# Mutating a nanobody against an actinomycete N-acetyltransferase

Target, an N-acetyltransferase from Actinomycetes: MAVEVSDVPEAKRYEARVDGASGVAGLAQYIRTAELVAFVHTEVSPDYEGRGVGSALVRTALDEARAAGLGVLPTCPFFAGWIARHPEYRDLVYRSRSKVSD

Starting nanobody (VHH): QVQLQESGGGLVQAGGSLTLSCAVSGLISSIEIIGWFRQAPGKEREFVAAIVTSDGSTYYTDSVKGRFTISRDNAKNTVFLQMNSLKPEDTAVYYCAALTLTLSPETGGRRADIYWGQGTQVTVSS

In silico complex, binder last:
Amino acid sequence: MAVEVSDVPEAKRYEARVDGASGVAGLAQYIRTAELVAFVHTEVSPDYEGRGVGSALVRTALDEARAAGLGVLPTCPFFAGWIARHPEYRDLVYRSRSKVSD
Amino acid sequence: QVQLQESGGGLVQAGGSLTLSCAVSGLISSIEIIGWFRQAPGKEREFVAAIVTSDGSTYYTDSVKGRFTISRDNAKNTVFLQMNSLKPEDTAVYYCAALTLTLSPETGGRRADIYWGQGTQVTVSS
Repeated sequence: MAVEVSDVPEAKRYEARVDGASGVAGLAQYIRTAELVAFVHTEVSPDYEGRGVGSALVRTALDEARAAGLGVLPTCPFFAGWIARHPEYRDLVYRSRSKVSD
Repeated sequence: QVQLQESGGGLVQAGGSLTLSCAVSGLISSIEIIGWFRQAPGKEREFVAAIVTSDGSTYYTDSVKGRFTISRDNAKNTVFLQMNSLKPEDTAVYYCAALTLTLSPETGGRRADIYWGQGTQVTVSS
């Protein structure tokens, strides 16, 4: 079973497709600037759970961010959790902070 | 270095409208992306809408497209979320968030941070 992931800039997301399927098996929505990419939402179709779709989305998106020289802000929990388990990608990542000002 | 204060939340009936505001202060020139996330009870915080400050492009999660509009008043350093056709599933604490990029004096490189407001409760009754 092969999972193909592609960047779809007009939809502002990466899309994953699985052999023989006509539809999108998963997606990772992003916001991209000249300096960084924020991954804000990730979905994997229930029909394709357990087939490595989520991992393929994250790996491809992070590899492309590195190749483009972009820093990564993993605001969605799926990206954040995946990166925590794959320390070779931590060098791309900026830290998030909570701030409240009076 | 960025402070965010939300307002405008409240109780509204299904089908109604609310406008959320986020007052922004501090190092505003560092903000690359500003927008809204929300968190319903028992769920993870989810993206709602954002603006890229350099070109004004807007982003929306699918469940709010056509119903919510994000906008910005640069003169007042305020970001708005106009929420129309509200549904009970829109009930959540709404957080303003700013994603910043600055020069790091420790490394000489770029540093990105995310700043959050305290949140404002939106409750949509059926």

The target site centres on strands bearing K12, Q29 to R32, L36, A38, V40 and G71 to L73, bordered by loops carrying T33, E35 and Y94 to R97. The nanobody begins with CDR1, CDR2 and framework residues around target I31, and CDR3 near target E35, L73 and Y94. Numbering runs sequentially along each chain and follows no antibody scheme.

All structures here are modelled, and every verdict on binding is a prediction from those models, not a measurement.

## Trial 1

What does I33L+R110V do to predicted binding? It impairs it.

Binder I33 in CDR1 rests against target I31 and T33, while R110 in CDR3 forms a salt bridge with target E35. The double mutant has no reliable docked position. Valine cannot keep the bridge and leucine branches differently from isoleucine, so either could be responsible.

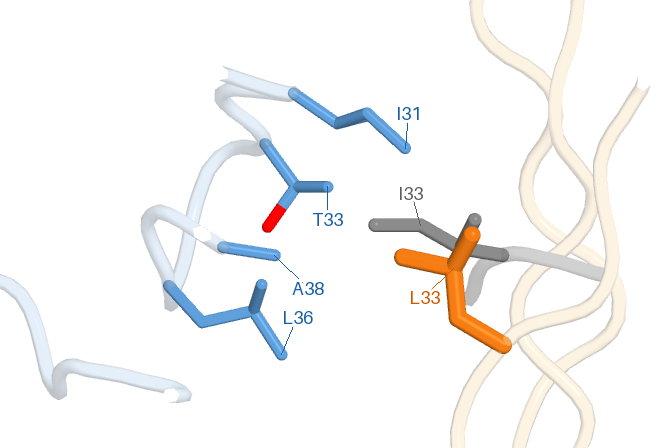
I33L near target I31, T33, L36 and A38, with the old side chain gray, the new one orange and target residues blue. Throughout, dashed lines are the polar contacts of just the one model drawn; the discussion ignores those that don't recur across predictions.

## Trial 2

Is predicted binding lower or higher after A112R? Neither; it is essentially the same.

In CDR3, alanine touches target Y94, and the longer arginine also reaches target G71. The binder shifts, gaining contacts with target E35 and L36 but losing hydrogen bonds to target K12 and Q29. Gains and losses may cancel, and the mutation is not kept.

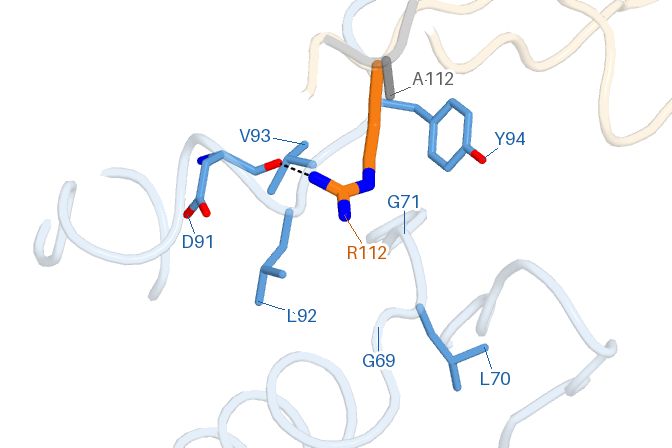
A112R near target G71, L92 and Y94, with the old binder overlaid on the new pose.

## Trial 3

Does A50P undermine the predicted binding of the best design so far, still the starting sequence? Yes, it undermines it.

Binder A50 in CDR2 only grazes target I31, yet with proline the complex cannot be modelled convincingly. Proline restricts the backbone and lacks an amide hydrogen, so it may distort a spot suited to a small, simple residue.

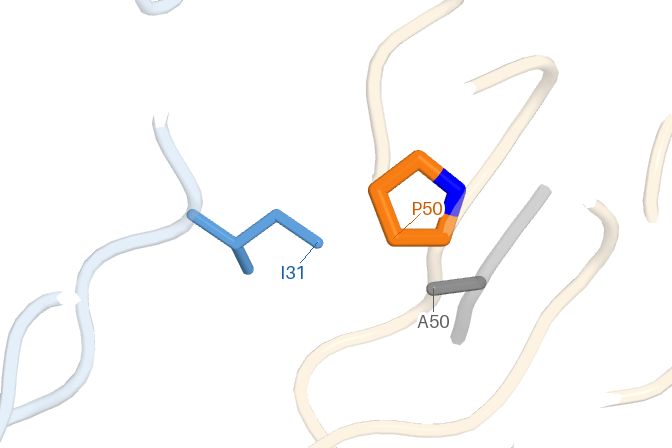
A50P beside target I31.

## Trial 4

Does Y115K compromise predicted binding relative to the best design so far? No, it roughly matches it.

The CDR3 tyrosine lies against target K99, whereas lysine finds no lasting partner. Elsewhere, binder R110 picks up target Y94. The tyrosine's contact appears dispensable, but with no clear gain the mutation is dropped.

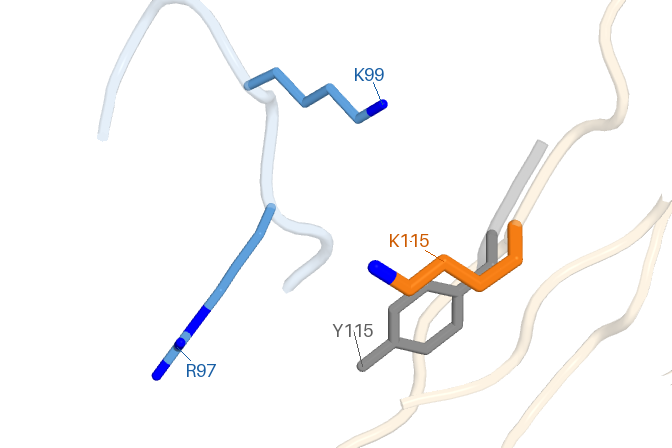
Y115K near target R97 and K99.

## Trial 5

Is binding predicted to be tighter or looser after R110K? Tighter.

Lysine preserves this CDR3 position's salt bridge to target E35 and also leans on target Y94. As the pose shifts, binder R111 leaves the like charge of target R97, and binder Y115 parts from target K99. Easing that repulsion may matter, since a Y94 contact brought no clear gain in trial 4. R110K is carried forward.

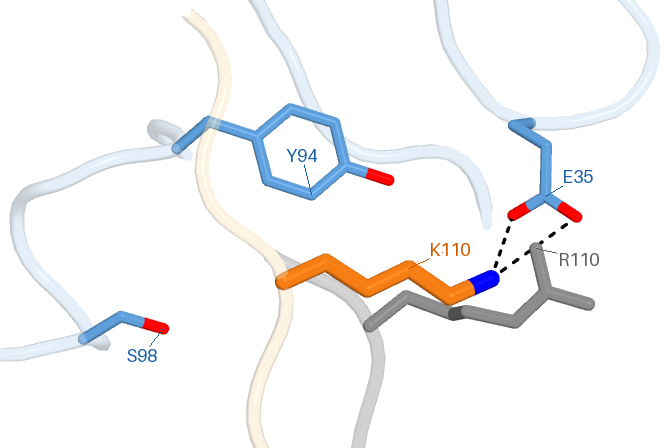
R110K with target E35, Y94 and S98.

## Trial 6

Would the binder's I31V make predicted binding worse or better? Neither.

This CDR1 residue makes no persistent contact with the target as either isoleucine or valine, so trimming a carbon has little to disturb. The isoleucine stays.

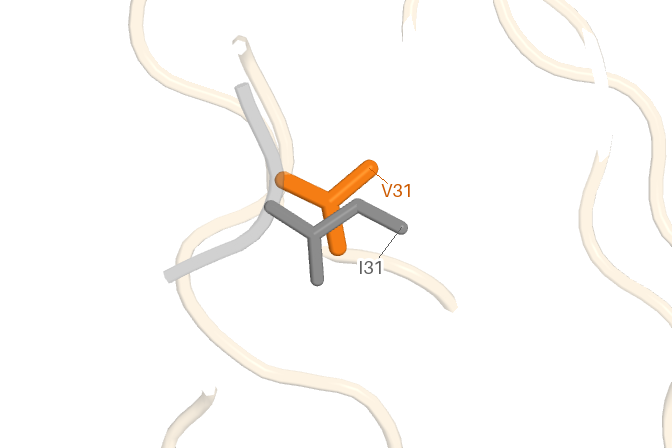
The binder's I31V, with no target residue close enough to draw.

## Trial 7

How does A50I+L101Y affect predicted binding? It impairs it.

Before the change, binder A50 brushes target I31, and L101 in CDR3 sits against target E35 and Y94. Afterwards no dependable pose emerges. Both replacements add bulk and could crowd the interface, but their effects cannot be separated. Neither is kept.

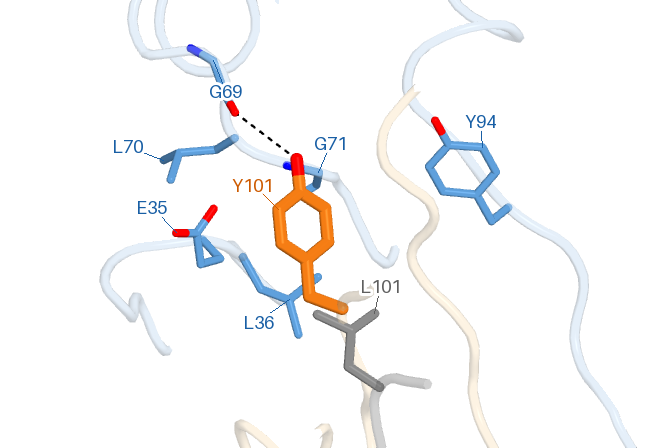
L101Y near target E35, L36, G71 and Y94.

## Trial 8

Does R111V leave predicted binding lower or higher? Higher.

This CDR3 arginine only skims target R95. Valine settles against target S96 and R97, and new hydrogen bonds link binder A112's backbone to that of target R95, and binder D113 to the backbone of target R97. Removing a long, positive side chain probably eases the approach to this arginine-rich loop. R111V joins R110K.

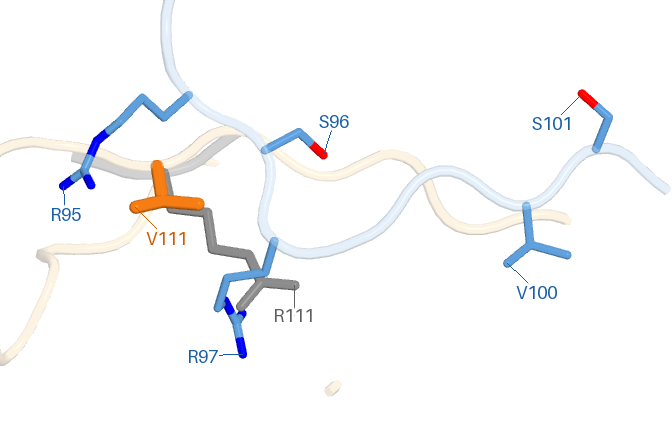
R111V beside target R95, S96 and R97.

## Trial 9

Does T58S erode the predicted binding of the best design so far? No, it keeps pace.

The hydrogen bond from this CDR2 position to target K12 uses the binder's backbone, so it survives the loss of threonine's methyl group. Binder D113 also comes to touch target R97, without evident benefit. Threonine is retained.

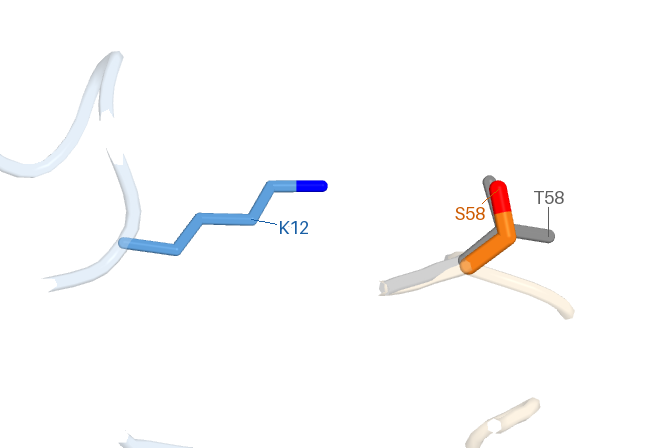
T58S beside target K12.

## Trial 10

Does A50V compromise predicted binding? Yes, severely.

Valine presses against target I31, which the binder's alanine hardly reaches, so the contacts alone do not explain the drop. Together with the proline and the isoleucine-containing pair, it suggests that position 50 has little room for anything larger than alanine. More contact need not mean a better fit.

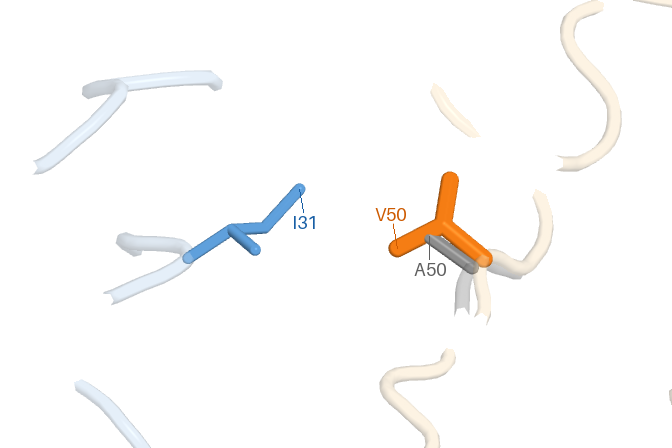
A50V beside target I31.

## Trial 11

Is predicted binding tighter or looser with E106K? Neither, really.

This CDR3 position engages the target with neither side chain, which probably explains why even a charge reversal passes unnoticed. Binder D113 gains a hydrogen bond to target S98, but the mutation is not adopted.

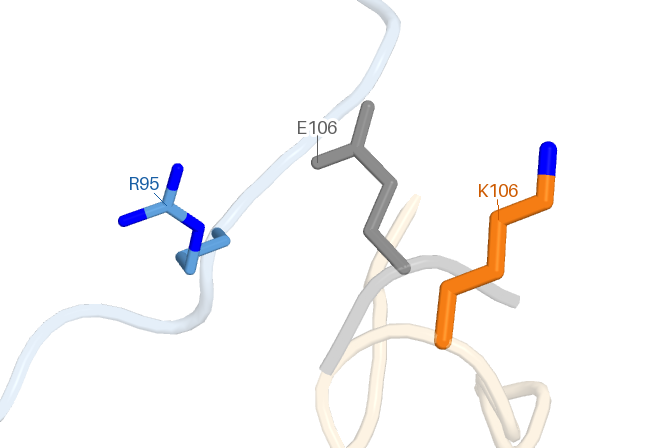
E106K near target R95.

## Trial 12

Would V111S make the binder's predicted hold worse or better? Neither better nor worse.

Serine gives up valine's contacts with target S96 and R97 and only brushes target R95. This suggests that the gain in trial 8 owes more to removing arginine than to valine's own packing. Valine stays.

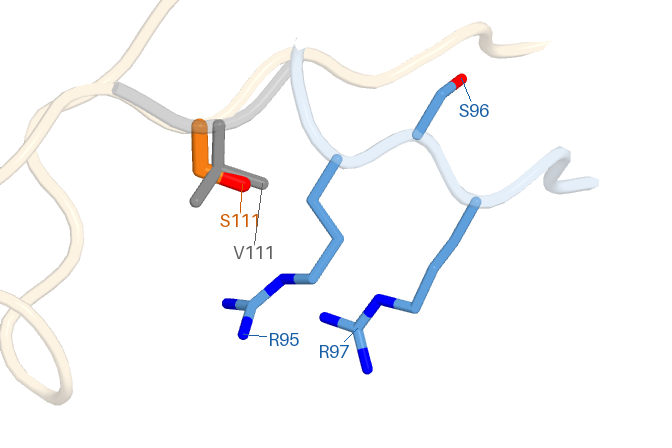
V111S beside target R95, S96 and R97.

## Trial 13

What is the predicted effect of I114S on binding? Essentially none.

By now, this CDR3 isoleucine makes only glancing contact with target T75 and K99, and serine loses even that. A hydrophobic side chain seems to contribute little here. The design is left as it is.

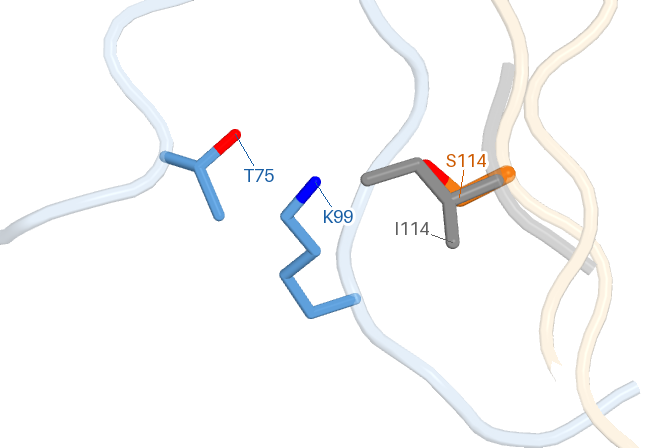
I114S near target T75 and K99.

## Trial 14

Is predicted binding lower or higher after E32R+S57D? Lower.

Binder E32 in CDR1 hydrogen-bonds to target T33 and lies against target L36. Arginine loses both and merely grazes target E35. In CDR2, aspartate replaces an unengaged serine and forms a salt bridge with target K12, while binder D113 gains contact with target R97. Losing E32's contacts is a plausible cause, though neither mutation is tested alone. Both are discarded.

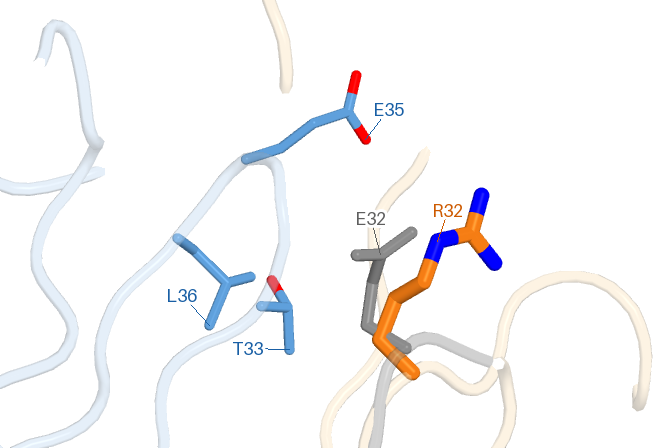
E32R near target T33, E35 and L36.

## Trial 15

Does Y59D+L99G undermine the predicted binding of the best design so far? No, it holds about level.

In CDR2, aspartate still touches target K12 and I31 and adds a salt bridge to K12, but loses tyrosine's contact with target Y30 and hydrogen bond to the target R32 backbone. In CDR3, glycine trades leucine's packing against target L73 for faint contact with L73 and L36.

The pose shifts, bringing framework F37 and E44 onto target T75 and P77, while binder D62 loses its salt bridge to target R13 and binder L101 and K110 leave target Y94. These exchanges may balance out. The pair is not kept.

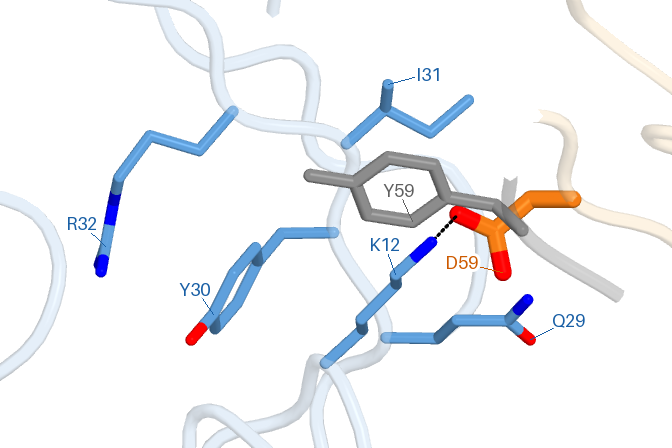
Y59D among target K12, Q29, Y30, I31 and R32.

## Trial 16

Does L99M compromise predicted binding? No, it is an improvement.

The binder's leucine contacts target L73, and methionine reaches target A38 and T75 as well. Its longer, flexible chain probably fits this largely nonpolar patch more fully. The gain comes despite losing the hydrogen bonds from binder A112 and D113 to the backbone of target R95 and R97. L99M is carried forward.

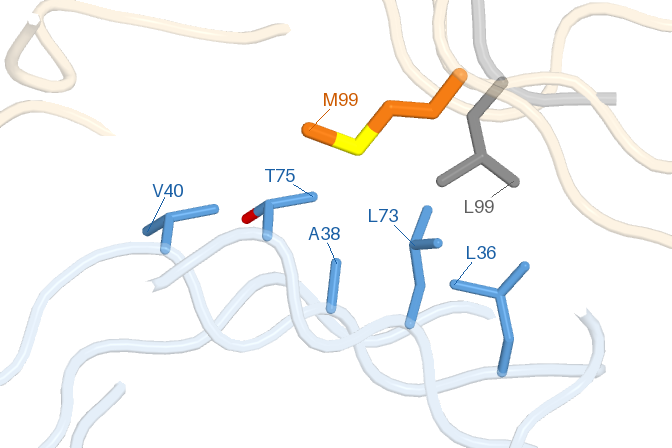
L99M among target L36, A38, V40, L73 and T75.

## Trial 17

Is binding predicted to be tighter or looser after G109R+A112M? Tighter.

Both positions are in CDR3. Residue 109 stays out of sustained contact before and after. At 112, alanine touches target L73 and Y94, and methionine extends this to L36 and G71. An uncharged, flexible chain plausibly suits that hydrophobic surface better than the arginine of trial 2, but the credit belongs to the pair, as neither is tested alone. Both are kept.

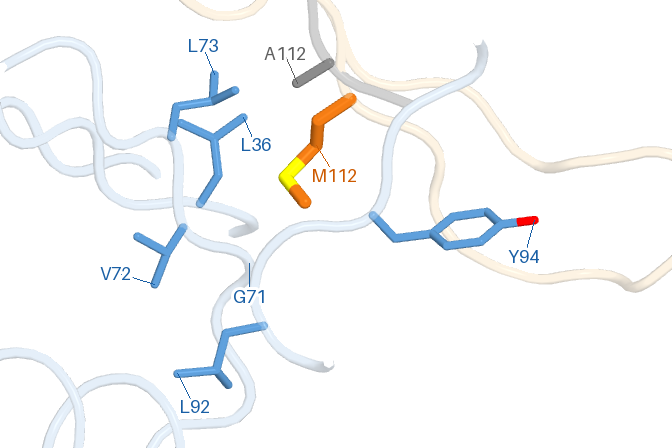
A112M among target L36, G71, L73 and Y94.

## Trial 18

Would I33L alone make predicted binding worse or better? Much worse.

The binder's isoleucine lies against target I31 and T33, whereas leucine contacts target L36 instead. Binder L101 and M112 both lose L36, and M112 also loses target L73, although it gains a backbone hydrogen bond with target R95. Leucine's different branching seems to disrupt packing beyond its own position, and it may have contributed to the loss in trial 1. Isoleucine stays.

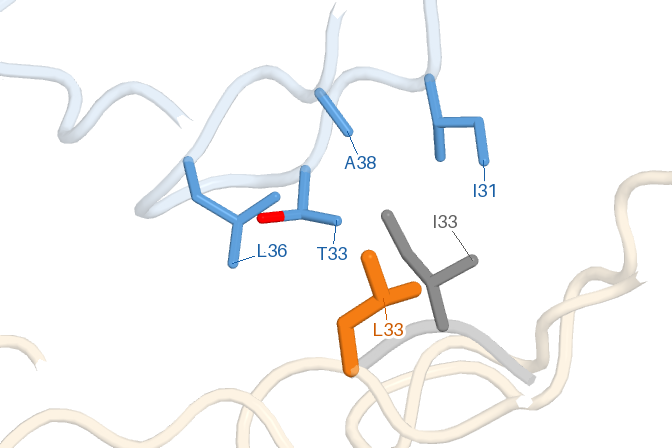
I33L near target I31, T33, L36 and A38.

## What this target wants from a binder

The best design overall comes from trial 17 and carries L99M+G109R+R110K+R111V+A112M, all in CDR3. It is predicted to bind far better than the starting nanobody, with a confidently modelled interface.

Final sequence: QVQLQESGGGLVQAGGSLTLSCAVSGLISSIEIIGWFRQAPGKEREFVAAIVTSDGSTYYTDSVKGRFTISRDNAKNTVFLQMNSLKPEDTAVYYCAAMTLTLSPETGRKVMDIYWGQGTQVTVSS

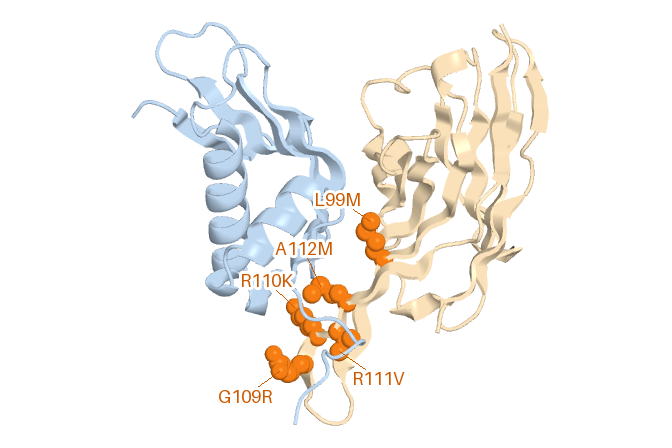
The final complex, with the target pale blue, the binder pale orange and the side chains that differ from the start as orange spheres.

The predictions favor flexible hydrophobic side chains over the target's L36, A38, L73 and Y94. Methionine serves at binder 99 and, as part of a pair with R109, at 112, with L101 alongside. They also favor lysine at binder 110, opposite target E35, and a short, uncharged residue at 111, near target R95 and R97.

Around target I31 and T33, the models favor keeping the binder's isoleucine at 33, alanine at 50 and probably glutamate at 32. Binder F47, V52 and Y59 supply further packing, while the backbones of T58 and Y60 hydrogen-bond to target K12 and Q29. Binder positions 31, 58, 106, 114 and 115 tolerate the substitutions tried.

The predictions argue against extra bulk or proline at binder 50, leucine at 33 and arginine at 111. A new salt bridge or added contact is no guarantee of better predicted binding, so each must be weighed against what it displaces.